A nanobody against serine acetyltransferase

The target was a serine acetyltransferase from Bacillota, possibly a single domain of this enzyme of cysteine biosynthesis.

Target sequence: MLRIIYSCDIPRHAKIAKSVSFQHRALGVVIHPDAEIGENCFIQHHVTIGVNKGTKGVPKIGANVFIGPYAMILGDIKIGDNATIGAGTLVMKDIEAGATYTGNTKMIRRR

Starting nanobody: DVQLVESGGGLVQPGGSLRLSCAASESSISGYDMAWYRQGPGEQRELVAVILIEGIQLYADSVKGRFTISRDNAKNMVYLLMSNLRPEDTAVYYCNRVLDGPWGQGTQVTVSS

Predicted structure:
Amino acid sequence: MLRIIYSCDIPRHAKIAKSVSFQHRALGVVIHPDAEIGENCFIQHHVTIGVNKGTKGVPKIGANVFIGPYAMILGDIKIGDNATIGAGTLVMKDIEAGATYTGNTKMIRRR
Amino acid sequence: DVQLVESGGGLVQPGGSLRLSCAASESSISGYDMAWYRQGPGEQRELVAVILIEGIQLYADSVKGRFTISRDNAKNMVYLLMSNLRPEDTAVYYCNRVLDGPWGQGTQVTVSS
Repeated sequence: MLRIIYSCDIPRHAKIAKSVSFQHRALGVVIHPDAEIGENCFIQHHVTIGVNKGTKGVPKIGANVFIGPYAMILGDIKIGDNATIGAGTLVMKDIEAGATYTGNTKMIRRR
Repeated sequence: DVQLVESGGGLVQPGGSLRLSCAASESSISGYDMAWYRQGPGEQRELVAVILIEGIQLYADSVKGRFTISRDNAKNMVYLLMSNLRPEDTAVYYCNRVLDGPWGQGTQVTVSS
């Protein structure tokens, strides 16, 4: 069944710490119900946290993580405490605590 | 549901280029983030590039700087321009929606030294 994504899709029962800040009222944010997000994370608009299609498992995100807009965090991976994920970054591997991972991405904007 | 037909694969020498096409039918792609995946011999299928509804492009580390994903919503098409190809890029390439969707037949890319 294809699910329609409205302003955001953040399951109520997901393991998301209450101290997590969703910027822009979580516009466009999609989070898999089995994902875990630790304390004091900052999540920008249009972030996707979910499965890597064809694999099993979902991300576990530590504490004090910054996730930039349009980032995609996919699969059975761990994002270490205090990491920074850059805008428009595709993350499909474990990210060490304190690391900054921005990738090399191209952005083509539509109005 | 959406049907996806990949084409444009072939045999190419290392350093060469290919342009893959993905023709979608039965459903429009305009409301979906689209991606290219590949599956090498004896390997699991892996995501290599994503293009968001907004046109923002995301790449796996292994293909950054060499591959370019694009879309044409009016033609219901997704493309993958592959440059500076290497033998390890040899795989069957598939397009699909990031979050759901059925798999097509794929298109074989072979990079031989």

The site combined strand residues of the target, notably Met72 and Leu90, with loops bearing Lys53, Tyr70, Met92 and Lys93. The binder met it with CDR2, CDR3 and parts of its framework and CDR1. All structures and changes in binding were computed, not measured. Numbering runs sequentially along each chain, without an antibody scheme. Each trial replaced residues in the best binder so far, the incumbent.

Trial 1. Replacing Leu58 with Met and Tyr59 with Leu in CDR2 kept predicted affinity about unchanged. Methionine, also hydrophobic, covered the same target patch of Met72, Gly88, Thr89 and Leu90, while either residue at 59 only grazed Leu90. The starting design remained the incumbent.

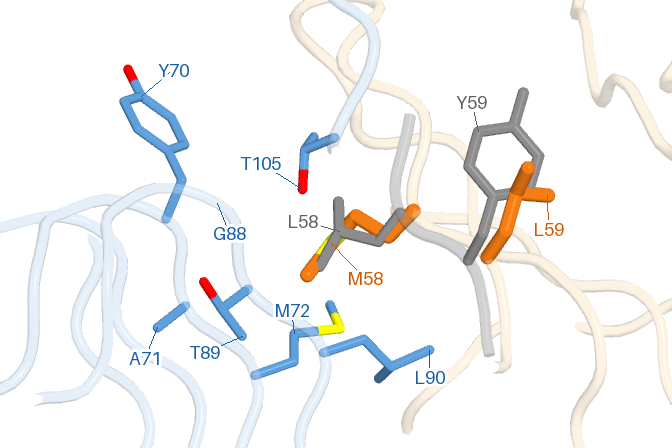
Leu58 to Met and Tyr59 to Leu near target Met72 and Leu90, with old side chains gray, new ones orange and target residues blue. The close-ups each come from a single predicted structure, whose polar contacts are dashed; the text follows the consensus of the predictions, so the two can differ.

Trial 2. Ile56 to Val in CDR2, with Asp100 to Gly in CDR3, appeared to render the binder less potent in the prediction. Ile56 had rested on target Tyr70 and Met107, and Asp100 had made a backbone hydrogen bond to target Lys53. The variant could not be placed reliably, leaving the cause unclear.

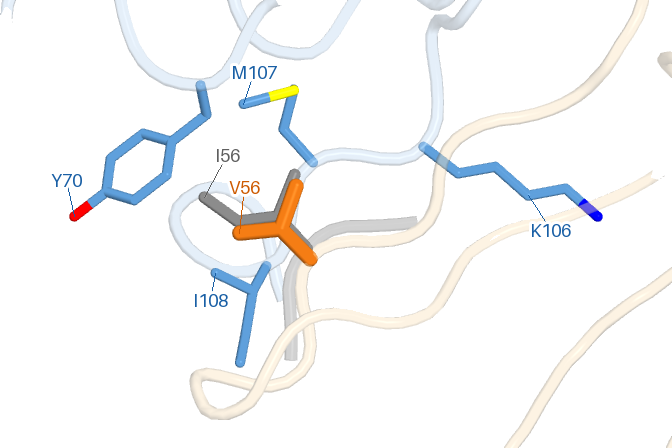
Ile56 to Val near target Tyr70 and Met107.

Trial 3. Predicted affinity following Gln57 to Asn and Gly101 to Tyr turned out lower. Gln57 had lain against target Ile108, and Gly101 had a backbone hydrogen bond to target Lys53. Losing glycine's flexibility might have strained CDR3, but the pose was uncertain and neither replacement was isolated.

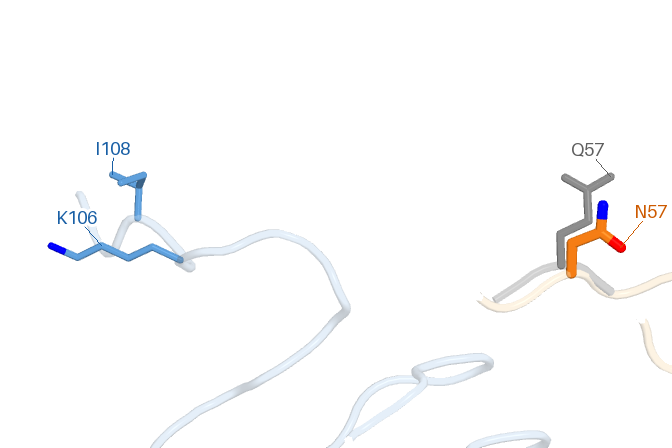
Gln57 to Asn near target Lys106 and Ile108.

Trial 4. Given Gly55 to Ile, Tyr59 to Asn and Val98 to Ala, computed binding dropped. Gly55 and Tyr59 had only brushed the target, whereas Val98 had pressed on its Met72. Alanine would offer that methionine less surface, though no dependable pose confirmed this.

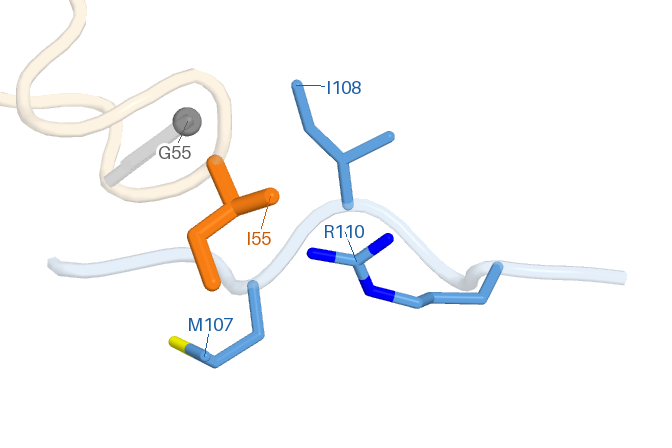
Gly55 to Ile near target Met107, Ile108 and Arg110.

Trial 5. Glu54 to Asp with Val98 to Ile lowered predicted affinity. The original residues had leaned on target Tyr70 and Met72, respectively. Both replacements kept the chemistry but altered the reach, suggesting a sensitivity to size, although the variant's placement was doubtful.

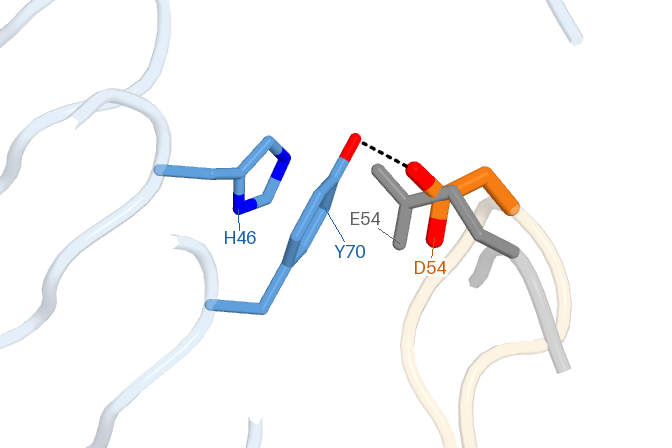
Glu54 to Asp near target His46 and Tyr70.

Trial 6. Glu54 to Gln alone was predicted to make the binder more potent. Glutamate had packed against target Tyr70, and glutamine formed a hydrogen bond to target His46. A neutral amide of the same length, able to donate as well as accept hydrogen bonds, probably suited the histidine better. This variant became the incumbent.

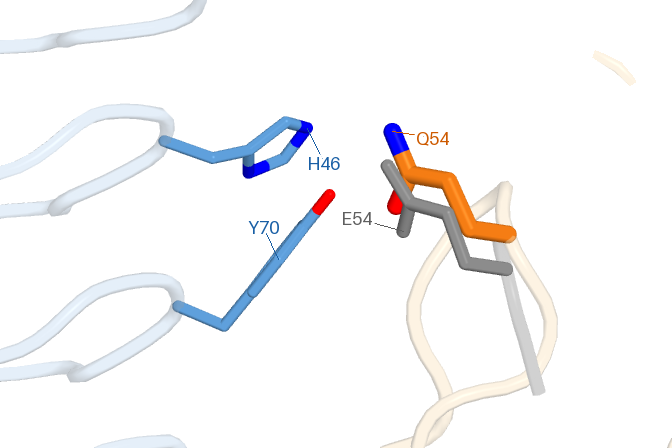
Glu54 to Gln beside target His46 and Tyr70.

Trial 7. Modelled affinity after Leu52 to Lys, Leu99 to Ile and Asp100 to Gly came out higher. Lys52 kept leucine's contact with target Tyr70 but not with Met72, Ile99 remained peripheral, and Gly100 preserved the backbone bond to target Lys53, which evidently needed no side chain. Binder Leu58 gained contact with target Thr89, while Asp33 eased off target Met72, and Asn96 and Gly101 lost their hydrogen bonds to Lys53. These contacts did not explain the gain. All three replacements were carried forward.

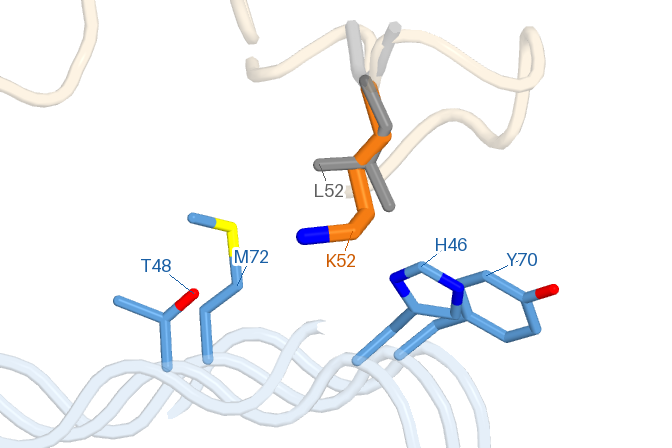
Leu52 to Lys among target His46, Thr48, Tyr70 and Met72.

Trial 8. With Gln54 to Arg, predicted binding fell sharply. The hydrogen bond to target His46 vanished, and packing on Tyr70 dwindled to a light touch. The long, charged arginine apparently could not fit where glutamine had, and Gln54 was retained.

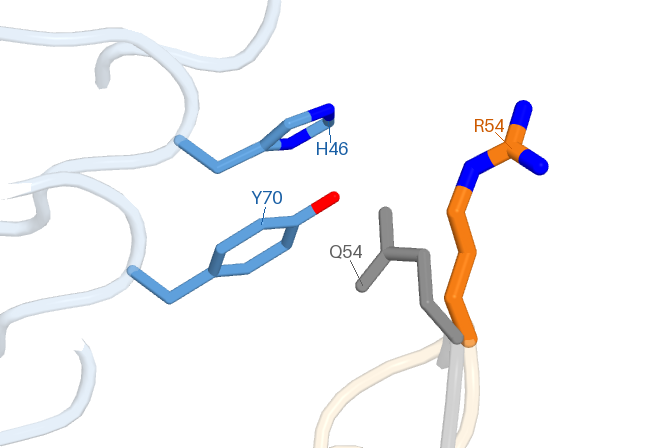
Gln54 to Arg beside target His46 and Tyr70.

Trial 9. Asp33 to His, in CDR1, greatly lowered predicted affinity and left no trustworthy pose. Aspartate had only skimmed target Met72, so direct contacts did not account for the loss. Its small size or negative charge may have mattered near binder Lys52.

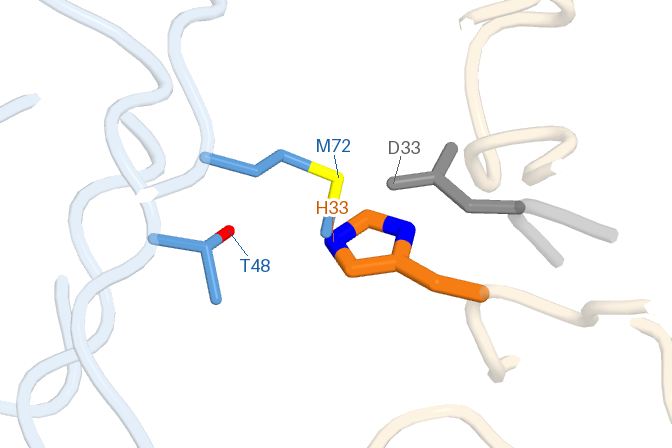
Asp33 to His near target Thr48 and Met72.

Trial 10. Asp33 to Ser, Asn96 to Arg and Gly101 to Asp seemed to leave the binder far less potent in the model. Asn96 had packed on target Lys53, where arginine might be repelled, and the other two had made only faint contact. Asp33 was again absent from a much poorer variant, but with three changes and an unresolved pose, the cause stayed open.

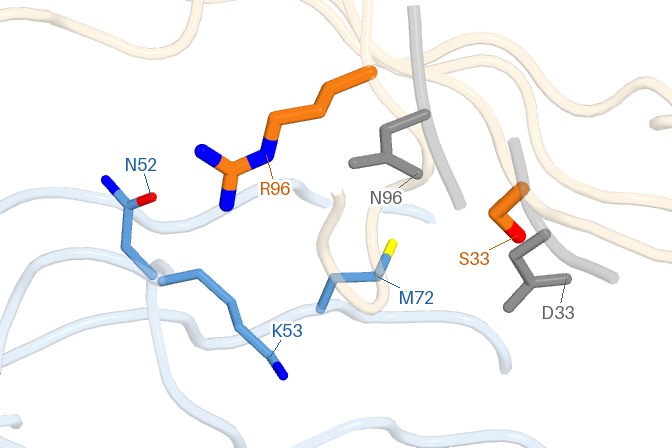
Asn96 to Arg and Asp33 to Ser near target Asn52, Lys53 and Met72.

Trial 11. Expected affinity following Ile56 to Phe was essentially unchanged. The ring kept the contact with target Tyr70 and also reached Gly88, but binder Gln54 lost its packing on Tyr70, and binder Lys64 its packing on target Gly103. Gains and losses perhaps cancelled, and Ile56 stayed.

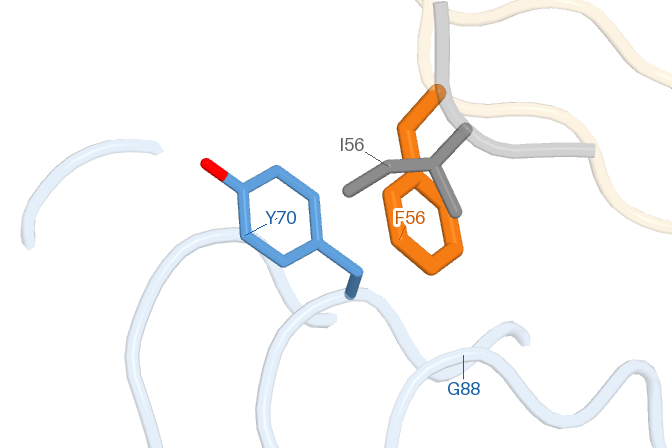
Ile56 to Phe beside target Tyr70 and Gly88.

Trial 12. Given Asn96 to Asp, Arg97 to Ser and Gly100 to Arg in CDR3, predicted binding declined. Asp96 turned a packing contact with target Lys53 into a salt bridge, and position 97 remained marginal. Arg100, however, lost the backbone bond to that lysine and found no lasting partner. Aspartate and glycine had both supported this bond, so a positive charge there may have been unwelcome.

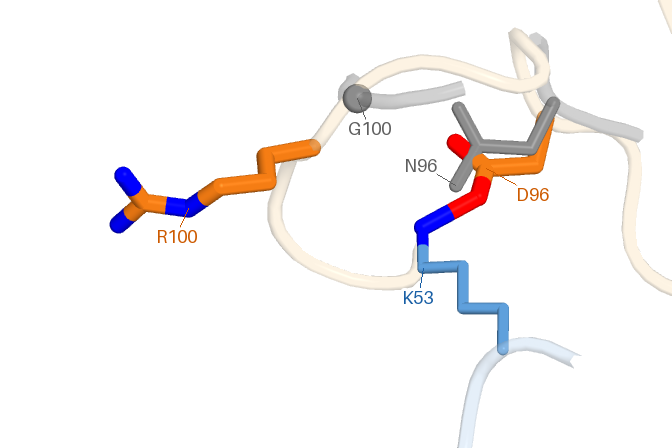
Asn96 to Asp and Gly100 to Arg around target Lys53.

Trial 13. Ile56 to Val with Gln57 to Pro raised predicted affinity. Valine still lay on target Tyr70, and proline, like glutamine, scarcely reached Gly88. The gains came nearby: binder Lys52 formed a hydrogen bond to target Thr48, and Gln54 packed against target His46. Proline may have stiffened CDR2 favorably, though neither replacement was tested alone. Both entered the incumbent, which now held Val56 and Gly100, a pair that had fared poorly in the different background of trial 2.

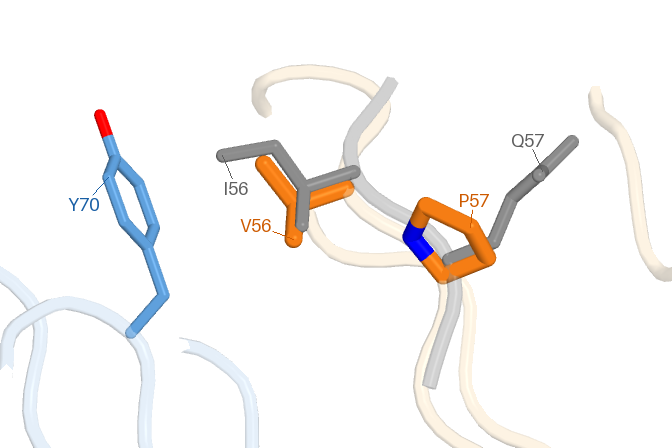
Ile56 to Val and Gln57 to Pro near target Tyr70.

Trial 14. Val50 to Ile and Val98 to Thr were predicted to render the binder much less potent. Both valines had sat against target Met72. Extra bulk at one and a polar hydroxyl at the other could have spoiled that hydrophobic fit, but the model gave no secure pose.

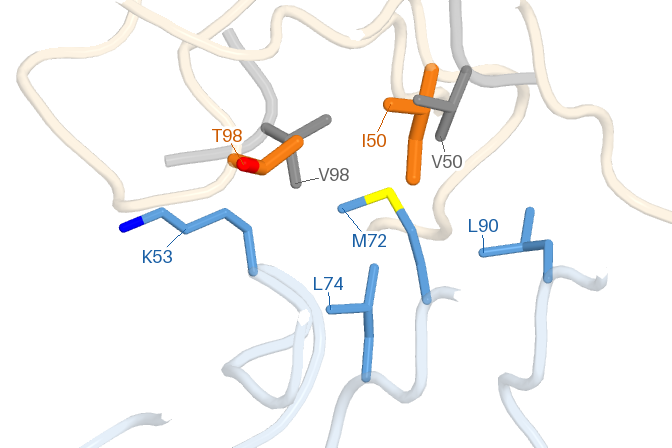
Val50 to Ile and Val98 to Thr near target Met72, Leu74 and Leu90.

Trial 15. Computed affinity after Leu58 to Tyr and Asn96 to Gln proved far lower, and the pose was unreliable. Leu58 had nestled among target Ala71, Met72, Gly88, Thr89 and Leu90, whereas Asn96 had just brushed Lys53. A patch that accepted flexible methionine may have lacked room for a rigid ring.

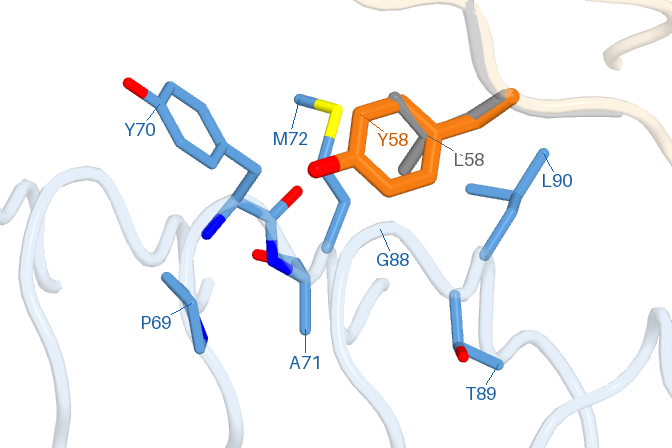
Leu58 to Tyr, laid onto the earlier design's pose, near target Ala71, Met72, Gly88, Thr89 and Leu90.

Trial 16. With Lys52 to Leu and Val98 to Phe, modelled binding dropped steeply. Leucine still met target Tyr70, but lost lysine's Met72 contact and its hydrogen bonds to Thr48 and the His46 backbone. Phe98 reached beyond target Met72 to Leu74, yet binder Gln54 slipped off His46 and Tyr70, and Leu58 off Thr89. Either the missing amine or the bulky ring could have unseated CDR2.

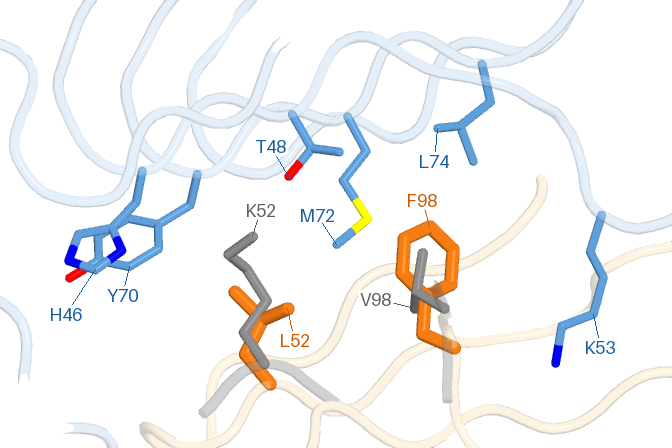
Lys52 to Leu and Val98 to Phe among target His46, Thr48, Tyr70, Met72 and Leu74.

Trial 17. Arg97 to Tyr with Ile99 to Met reduced predicted affinity. Position 97 grazed target Lys53 both before and after, while Met99 kept a faint contact with target Val30 and traded one with Lys53 for Thr48. Such small shifts did not explain the loss, and the incumbent stood.

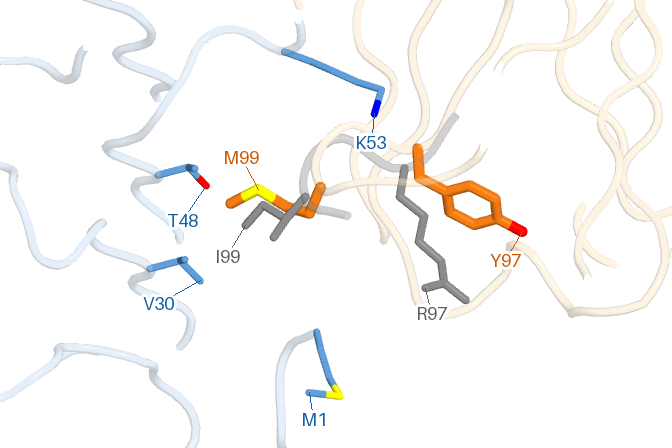
Ile99 to Met and Arg97 to Tyr near target Val30, Thr48 and Lys53.

The best design was that of trial 13, carrying Lys52, Gln54, Val56, Pro57, Ile99 and Gly100. It was predicted to bind far better than the starting nanobody, with moderate confidence in its interface.

Final nanobody: DVQLVESGGGLVQPGGSLRLSCAASESSISGYDMAWYRQGPGEQRELVAVIKIQGVPLYADSVKGRFTISRDNAKNMVYLLMSNLRPEDTAVYYCNRVIGGPWGQGTQVTVSS

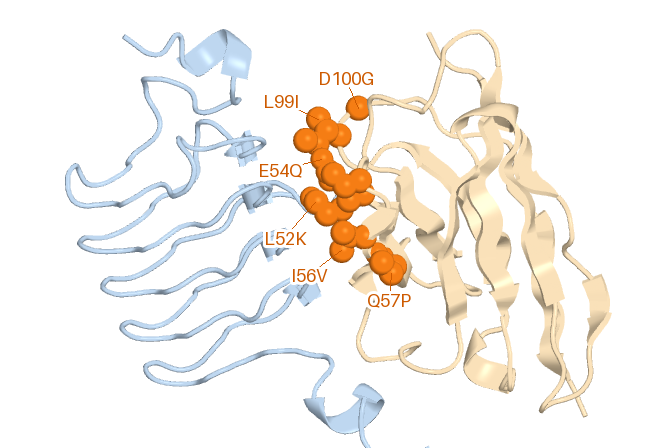
The final complex, with the target pale blue, the binder pale orange and side chains differing from the start as orange spheres.

The predictions favored aliphatic side chains of modest size around target Met72, supplied by binder Val50, Leu58 and Val98. Beside this core, they favored polar groups with the reach to meet target His46 and Thr48, namely Lys52 and Gln54, and a hydrophobic residue at 56 against target Tyr70, followed by Pro57. Target Lys53 was held by the backbone of binder Gly100 and by framework Tyr37 and Trp103. Elsewhere in the unaltered framework, Leu47 covered target Leu90 and Met92, Asp61 bonded to target Lys93 and Tyr101, and Lys64 met target Gly103 and Asn104.

The predictions argued most directly against arginine at binder position 54 and histidine in place of Asp33. Less certainly, since other replacements accompanied them, they disfavored aromatic rings at 58 or 98, any departure from Val98, and arginine at 96 or 100 beside the target's Lys53.